Designing a minibinder against a bacterial monooxygenase domain

The target is an antibiotic biosynthesis monooxygenase domain-containing protein from Actinomycetes, and the sequence here may be one domain of it. The site is a mostly helical surface, approached by a 94-residue minibinder.

Target sequence: MFSRIVSMKIREGARADFLDAISRSAVSSVRDEPGCLRFDVCADRLDPHRFFLYQLYTDDEAAEAHRFTEHFLAMSAAADRFVEPGTQIDYSTDVVFGAS

Starting binder: SLLGNIRKFKSLVKRMIEKAKEPSQFLNLLYEIAEYLEEKVEDPNATEEEIEVYKKYFFILMKALEKFIKDNPEFSDFEDEFEEIYNEFLRENS

A model of the two together, with the target as the first chain:
Amino acid sequence: MFSRIVSMKIREGARADFLDAISRSAVSSVRDEPGCLRFDVCADRLDPHRFFLYQLYTDDEAAEAHRFTEHFLAMSAAADRFVEPGTQIDYSTDVVFGAS
Amino acid sequence: SLLGNIRKFKSLVKRMIEKAKEPSQFLNLLYEIAEYLEEKVEDPNATEEEIEVYKKYFFILMKALEKFIKDNPEFSDFEDEFEEIYNEFLRENS
């Protein structure tokens, strides 16, 4: 399994609009992408403008297919309005152990 | 060719990044995933079925850039070049 972890800081005043947009994108991913197993949106408890995405995929090809969906690209185009420039960090990871 | 179209798309996006008034994560993303497609299409082991998937992926990228140019007037000078790439792809991959 492949996971992608994203950290980003949301511009002042954009939090509510960001949450509306990203939640719709997350629902679309889980519903419409067979290889998307989980898509969590997490807020940092200490900095309410910092968010983390946890995305779990069946494999790296499924994670790449996600990047070619209309809902992902629409969210990415909108993200310039929400995300404070220079604050996004992406981690591409292999799942070496998963307890469930 | 699909590879030639992807390379022209990458060149266009790169120049848009260089001309942008402020950094765009979206344009950077488009460039990055176009690089992924270029690498996959260049692979001599790519099957015909895989190439058809990559054509569909590239079409989606072009549609996304088309909308971005329309929504962001600062990039209107790139519209004619985008349309040339788009029409060439359609002629070659219809």
């Amino acid at each position: 399994m492949f996971s992608r972890i994203v950290s980003m800081k949301i511009r002042e005043g954009a939090r509510a609009d960001f949450l509306d947009a990203i939640s719709r994108s997350a629902v679309s991913s889980v519903r419409d992408e067979p290889g998307c197993l989980r898509f969590d949106v997490c807020a940092d408890r200490l900095d309410p403008h910092r968010f983390f995405l946890y995305q779990l995929y069946t494999d790296d090809e499924a994670a790449e297919a996600h990047r070619f969906t209309e809902h992902f690209l629409a969210m990415s185009a909108a993200a310039d309005r929400f995300v404070e420039p220079g604050t996004q960090i992406d981690y591409s990871t292999d799942v070496v152990f998963g307890a469930s | 060719s699909l590879l030639g179209n992807i390379r022209k798309f990458k060149s266009l996006v790169k120049r848009m990044i260089e001309k942008a008034k402020e950094p765009s994560q979206f344009l950077n993303l488009l460039y990055e995933i176009a690089e992924y497609l270029e690498e996959k299409v260049e692979d001599p082991n790519a099957t015909e079925e895989e190439i058809e998937v990559y054509k569909k992926y590239f079409f989606i990228l072009m549609k996304a850039l088309e909308k971005f140019i329309k929504d962001n007037p600062e990039f209107s000078d790139f519209e004619d070049e985008f349309e040339e790439i788009y029409n060439e792809f359609l002629r070659e991959n219809s």

The site spans target Glu64 to Asp80, mixing hydrophobic Phe68, Phe72 and Leu73 with polar groups such as Arg67 and Ser76. Each variant is compared with the parent sequence, meaning the best design so far. Every structure, gain, loss and neutral effect described here is estimated by computation rather than measured.

Q: What does p.Leu29Lys do?

A: It is computed to be neutral and is not kept. In binder helix 2, lysine preserves leucine's contact with target Phe72 and adds a salt bridge to target Asp90. Binder Gln25 loses its hydrogen bond to target Gln88, which may offset the gain.

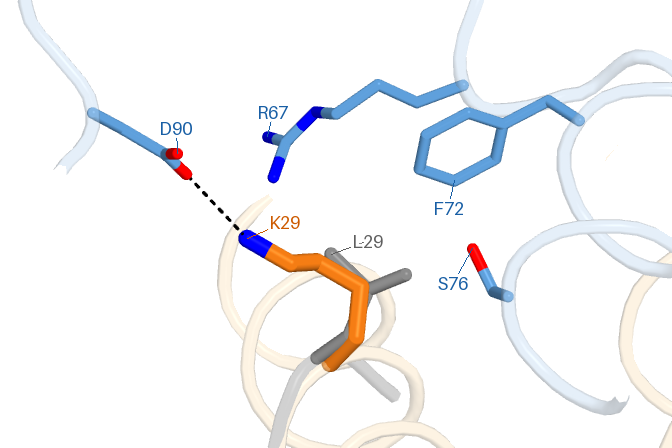
Close-up of p.Leu29Lys, with the old side chain gray, the new one orange, and target Arg67, Phe72, Ser76 and Asp90 blue. These views use one predicted model apiece and draw its polar contacts as dashes; the description keeps to bonds found in a majority of the models.

Q: How does p.Phe26Leu fare?

A: It comes out far behind in the prediction. Leucine still lies against target Ser76 and Ala77, but the backbone hydrogen bond to target Asp80 disappears. Binder Leu61 also loses target Phe68 and Leu73, suggesting a disturbance that reaches helix 3.

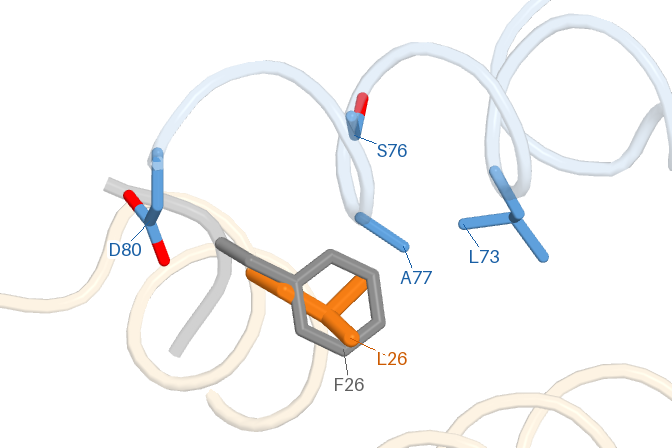
Binder p.Phe26Leu beside target Leu73, Ser76, Ala77 and Asp80.

Q: What about p.Phe26Leu + p.Ile33Gly + p.Tyr57Ala?

A: This variant is computed to be unfavorable. Binder Leu26 reaches target Leu73 but gives up the backbone bond to target Asp80, and binder Leu61 leaves Leu73. Glycine drops isoleucine's contact with target Arg67 and only grazes target Phe68, which alanine still meets in tyrosine's place.

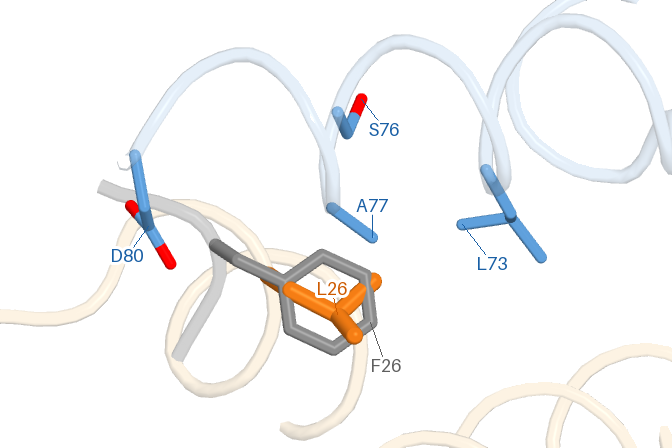
The p.Phe26Leu mutation with target Leu73, Ser76, Ala77 and Asp80.

Q: What follows from p.Ile60Val?

A: It comes out ahead in the prediction and enters the parent sequence. This helix 3 side chain, now one carbon shorter, rests against target Glu70 instead of Phe68. Less bulk may let the binder settle differently: its Phe26 now also meets target Leu73, and its Tyr57 target Ala65.

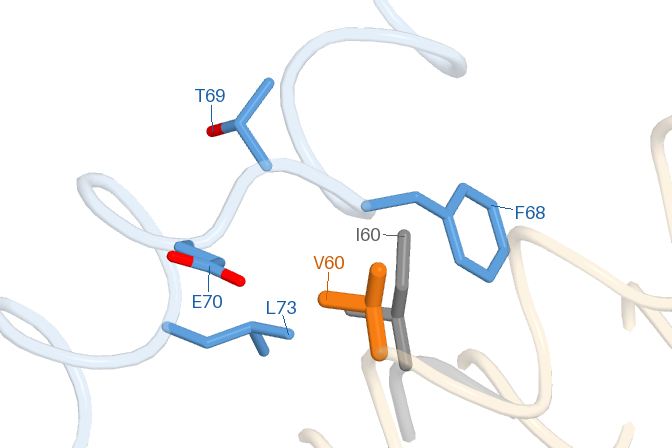
Binder p.Ile60Val near target Phe68, Thr69, Glu70 and Leu73.

Q: How does p.Gln25Phe + p.Tyr57Ala compare?

A: The pair is computed to be strongly unfavorable. Phenylalanine keeps the backbone bond to target Asp80 and leans on target Ser76 and Gln88, but its ring cannot replace glutamine's hydrogen bond to Gln88. Binder Ala57 falls short of target Ala65, and binder Leu61 loses target Phe68 and Leu73.

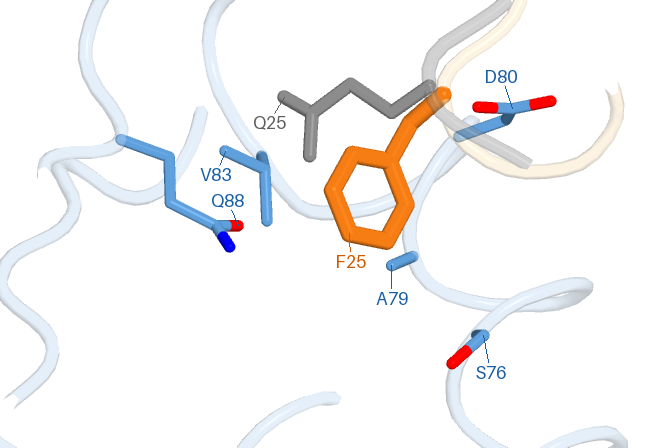
A view of p.Gln25Phe with target Ser76, Asp80, Val83 and Gln88.

Q: What happens with p.Phe26Leu + p.Leu29Asn + p.Asp80Pro?

A: In the prediction, this variant comes out behind. Asparagine keeps target Phe72 and adds a hydrogen bond to target Ser76, but binder Leu26 lacks the backbone bond to target Asp80, and binder Leu61 loses target Leu73. The binder's own position 80 makes no lasting target contact before or after, though proline there could disrupt helix 4.

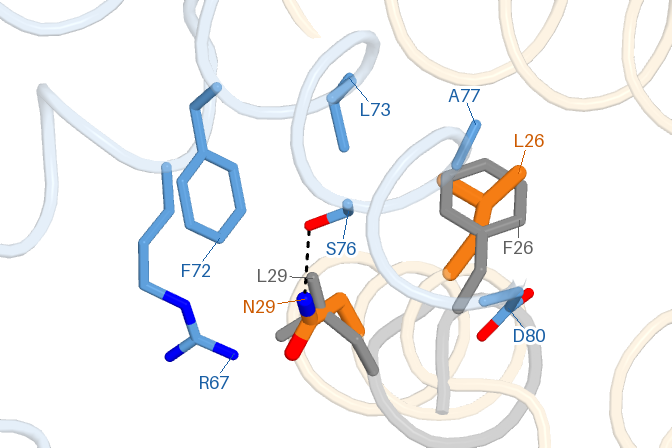
Binder p.Phe26Leu + p.Leu29Asn with target Arg67, Phe72, Leu73, Ser76 and Asp80.

Q: And p.Phe26Thr + p.Tyr57Phe + p.Ala64Leu?

A: It comes out far behind in the prediction. The original residues together cover target Ala65, Phe68, Leu73, Ser76 and Ala77. The variant cannot be placed reliably on the target, so there are no new contacts to explain the result.

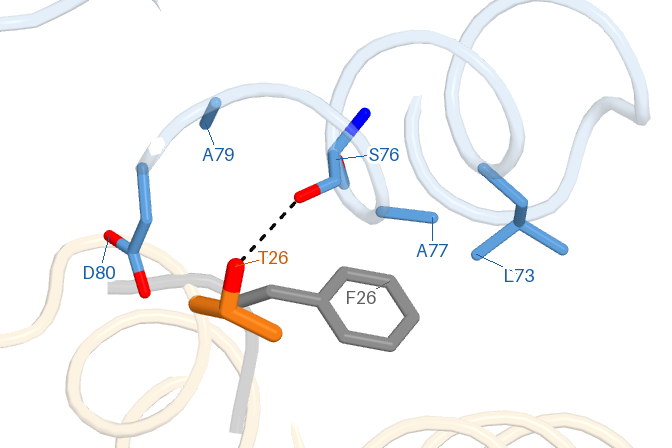
Close-up of p.Phe26Thr with target Leu73, Ser76, Ala77 and Asp80.

Q: What is the effect of p.Phe26Tyr + p.Leu29Val + p.Glu32Arg?

A: The effect is computed to be strongly unfavorable. Arginine removes glutamate's salt bridge to target Arg67 and offers a like charge instead. Valine keeps target Phe72, but tyrosine loses the backbone bond to target Asp80. Binder Val60 and Leu61 also lose their packing, so charge may be only part of the cause.

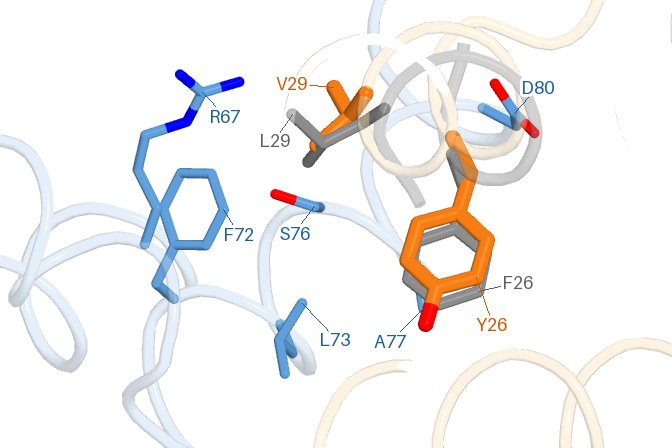
Binder p.Phe26Tyr + p.Leu29Val beside target Arg67, Phe72, Ser76, Ala77 and Asp80.

Q: Where does p.Leu29Asn + p.Ile33Gly land?

A: The pair is computed to be favorable, and both mutations join the parent sequence. Asparagine retains leucine's contact with target Phe72 while its amide hydrogen-bonds to target Arg67 and Ser76. Glycine only brushes target Phe68, but removing isoleucine from beside Arg67 may make room for the new bonding. Binder Glu22 gains a salt bridge to target Arg11, while binder Gln25 loses its bond to target Gln88.

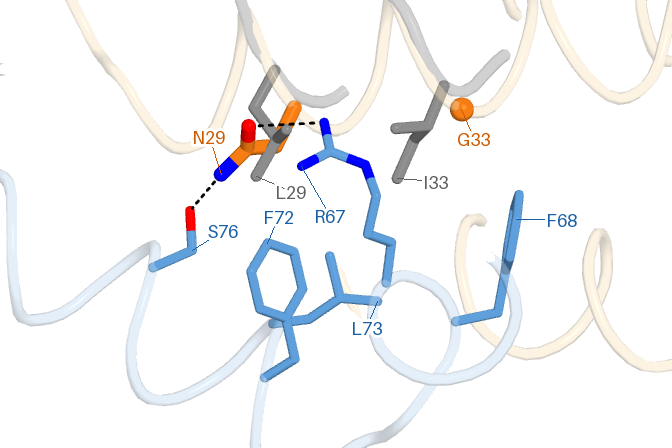
Binder p.Leu29Asn + p.Ile33Gly with target Arg67, Phe68, Phe72 and Ser76.

Q: How does p.Phe26Leu + p.Tyr57Ala do on this parent sequence?

A: It comes out behind in the prediction, although binder Gln25 gains contacts with target Ala79 and Gln88. Leucine meets the same target residues as phenylalanine, while alanine keeps target Phe68 but loses target Ala65. The smaller side chains probably bury less surface.

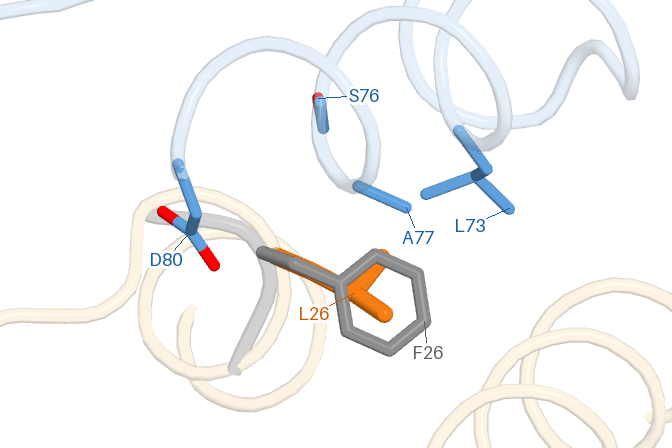
A view of p.Phe26Leu near target Leu73, Ser76, Ala77 and Asp80.

Q: What comes of p.Glu32Lys + p.Tyr57Pro + p.Val60Ser?

A: Together they are computed to be unfavorable. Lysine replaces the salt bridge to target Arg67 with a nearby positive charge. Proline keeps target Phe68, loses target Ala65 and may distort helix 3. Serine, like valine, only skims the target, and binder Phe26 loses target Leu73.

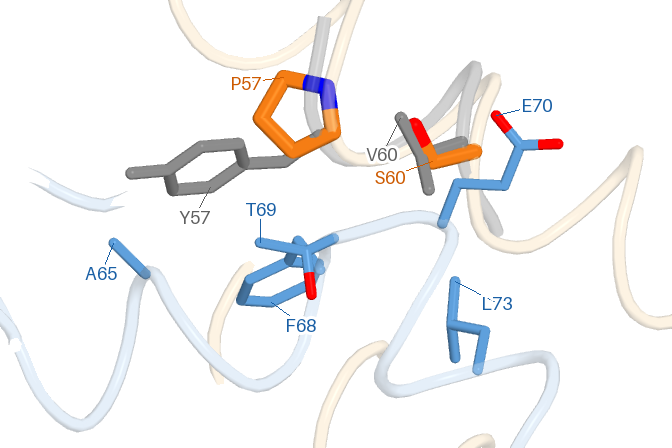
Binder p.Tyr57Pro + p.Val60Ser with target Ala65, Phe68, Glu70 and Leu73.

Q: What about p.Gln25Ser + p.Tyr57Ala?

A: This pair comes out behind in the prediction. Serine makes only glancing contact and lacks glutamine's backbone bond to target Asp80, while alanine again misses target Ala65. A new backbone bond from binder Phe26 to target Ser76 apparently does not compensate.

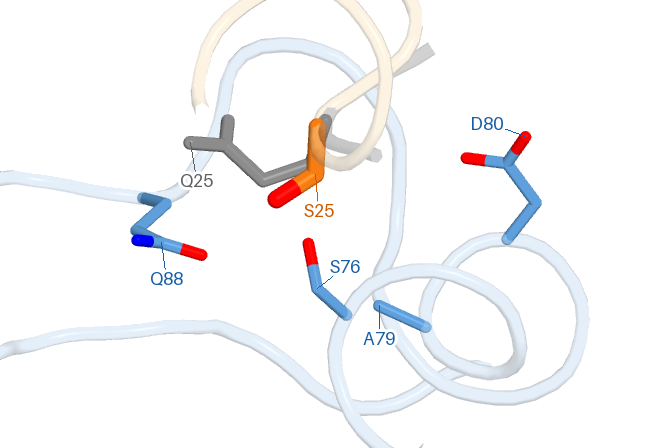
Close-up of p.Gln25Ser with target Ser76, Ala79, Asp80 and Gln88.

Q: How does p.Asn29Gln + p.Val60Phe fare?

A: It is computed to be unfavorable. The longer amide keeps target Arg67 and Phe72 but loses the hydrogen bond to target Ser76. Phenylalanine meets target Glu70 more fully than valine does, yet binder Phe26 loses target Leu73, perhaps because added bulk shifts the fit.

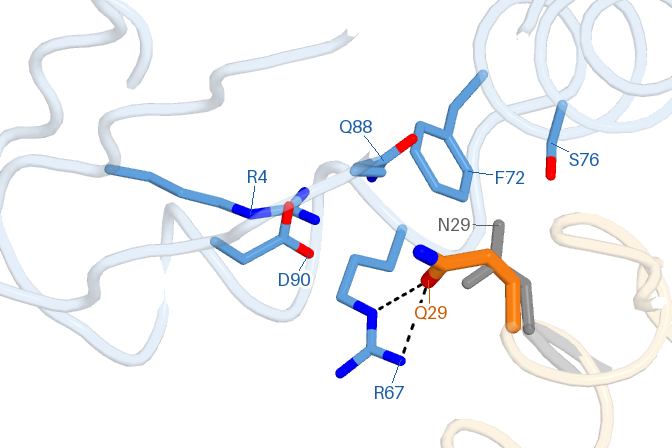
Binder p.Asn29Gln near target Arg67, Phe72, Ser76 and Asp90.

Q: What does p.Val60Thr do?

A: It comes out about level in the prediction, so valine stays. Threonine, similar in shape but bearing a hydroxyl, firms up a faint contact with target Glu70, and binder Gln25 regains its bond to target Gln88. These gains bring no clear benefit.

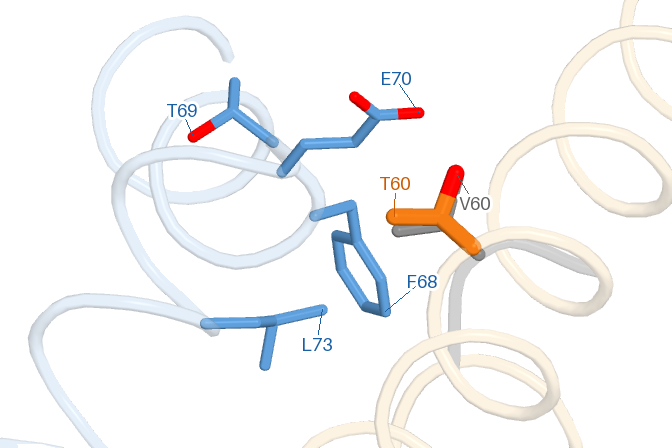
The p.Val60Thr mutation beside target Phe68, Thr69, Glu70 and Leu73.

Q: What happens with p.Asn29Leu + p.Tyr57Gly + p.Glu88Lys?

A: This set is computed to be strongly unfavorable. Leucine keeps target Phe72 but cannot make asparagine's hydrogen bonds to target Arg67 and Ser76. Glycine loses target Ala65 and scarcely reaches target Phe68. Binder position 88, in helix 4, has no stable target contact with either charge.

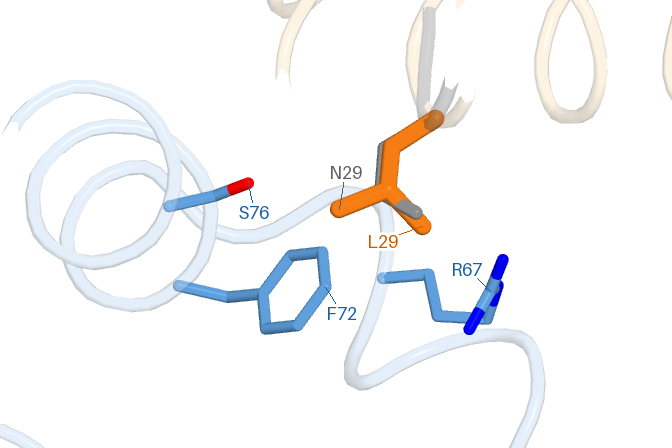
Binder p.Asn29Leu with target Arg67, Phe72 and Ser76.

Q: How does p.Gln25Ser + p.Phe26Leu + p.Val60Thr compare?

A: It comes out ahead in the prediction, and all three are kept. Serine retains the backbone bond to target Asp80, adding a side-chain bond to it and a backbone bond to target Ser76. Leucine preserves phenylalanine's packing, and threonine settles against target Phe68, Glu70 and Leu73, which valine only grazes. Binder Glu22 and Ser24 lose their links to target Arg11 and Asp80, respectively. Each mutation appears earlier in neutral or losing variants, so the benefit probably depends on their combination and surroundings.

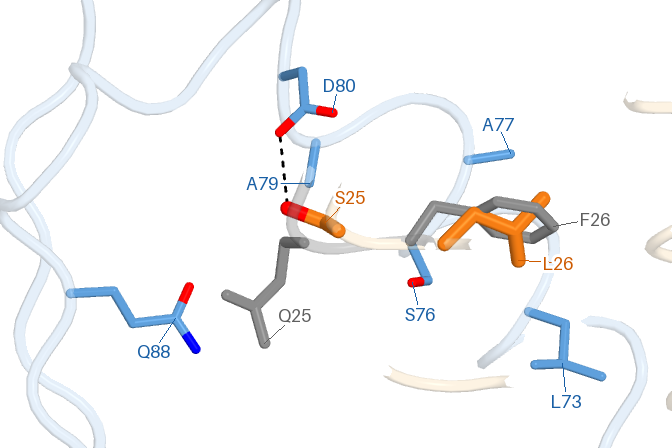
Binder p.Gln25Ser + p.Phe26Leu with target Leu73, Ser76, Ala77 and Asp80.

This last variant is the best overall and comes out far ahead of the start in the prediction, with a confidently modelled interface. It carries p.Gln25Ser + p.Phe26Leu + p.Leu29Asn + p.Ile33Gly + p.Ile60Thr.

Final binder: SLLGNIRKFKSLVKRMIEKAKEPSSLLNNLYEGAEYLEEKVEDPNATEEEIEVYKKYFFTLMKALEKFIKDNPEFSDFEDEFEEIYNEFLRENS

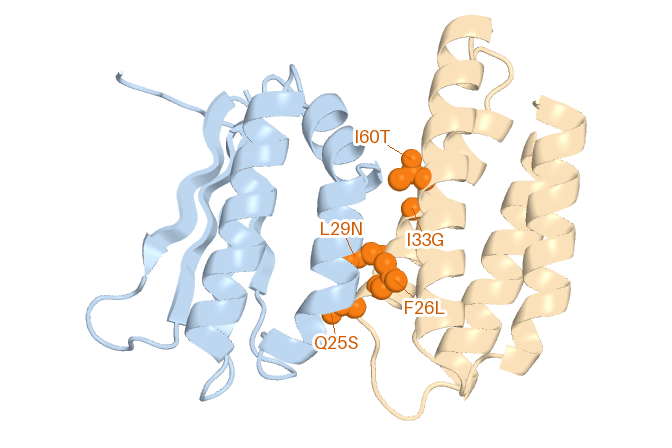
The final complex, with the target pale blue, the binder pale orange and side chains that differ from the start as orange spheres.

Q: What does this target want from a binder?

A: On binder helix 2, the predictions favor well-placed polar groups: Ser25 for target Ser76 and Asp80, Asn29 for target Arg67 and Ser76, and acidic Glu32 opposite Arg67. Context matters. Asn29 is favored alongside Gly33, and Ser25 alongside hydrophobic Leu26 and Thr60, whereas Leu26 alone is strongly unfavorable in the starting design.

The predictions also favor hydrophobic cover over target Phe68 and Leu73, with a large aromatic Tyr57 and a compact, branched valine or threonine at binder position 60. Binder Tyr36, Leu37, Leu61 and Ala64 complete that cover, though none is tested alone.

They disfavor variants with a positive charge at binder position 32, phenylalanine at 25 or 60, proline within a helix, or a replacement for Tyr57. These changes always arrive with other mutations, so their individual costs remain inferences.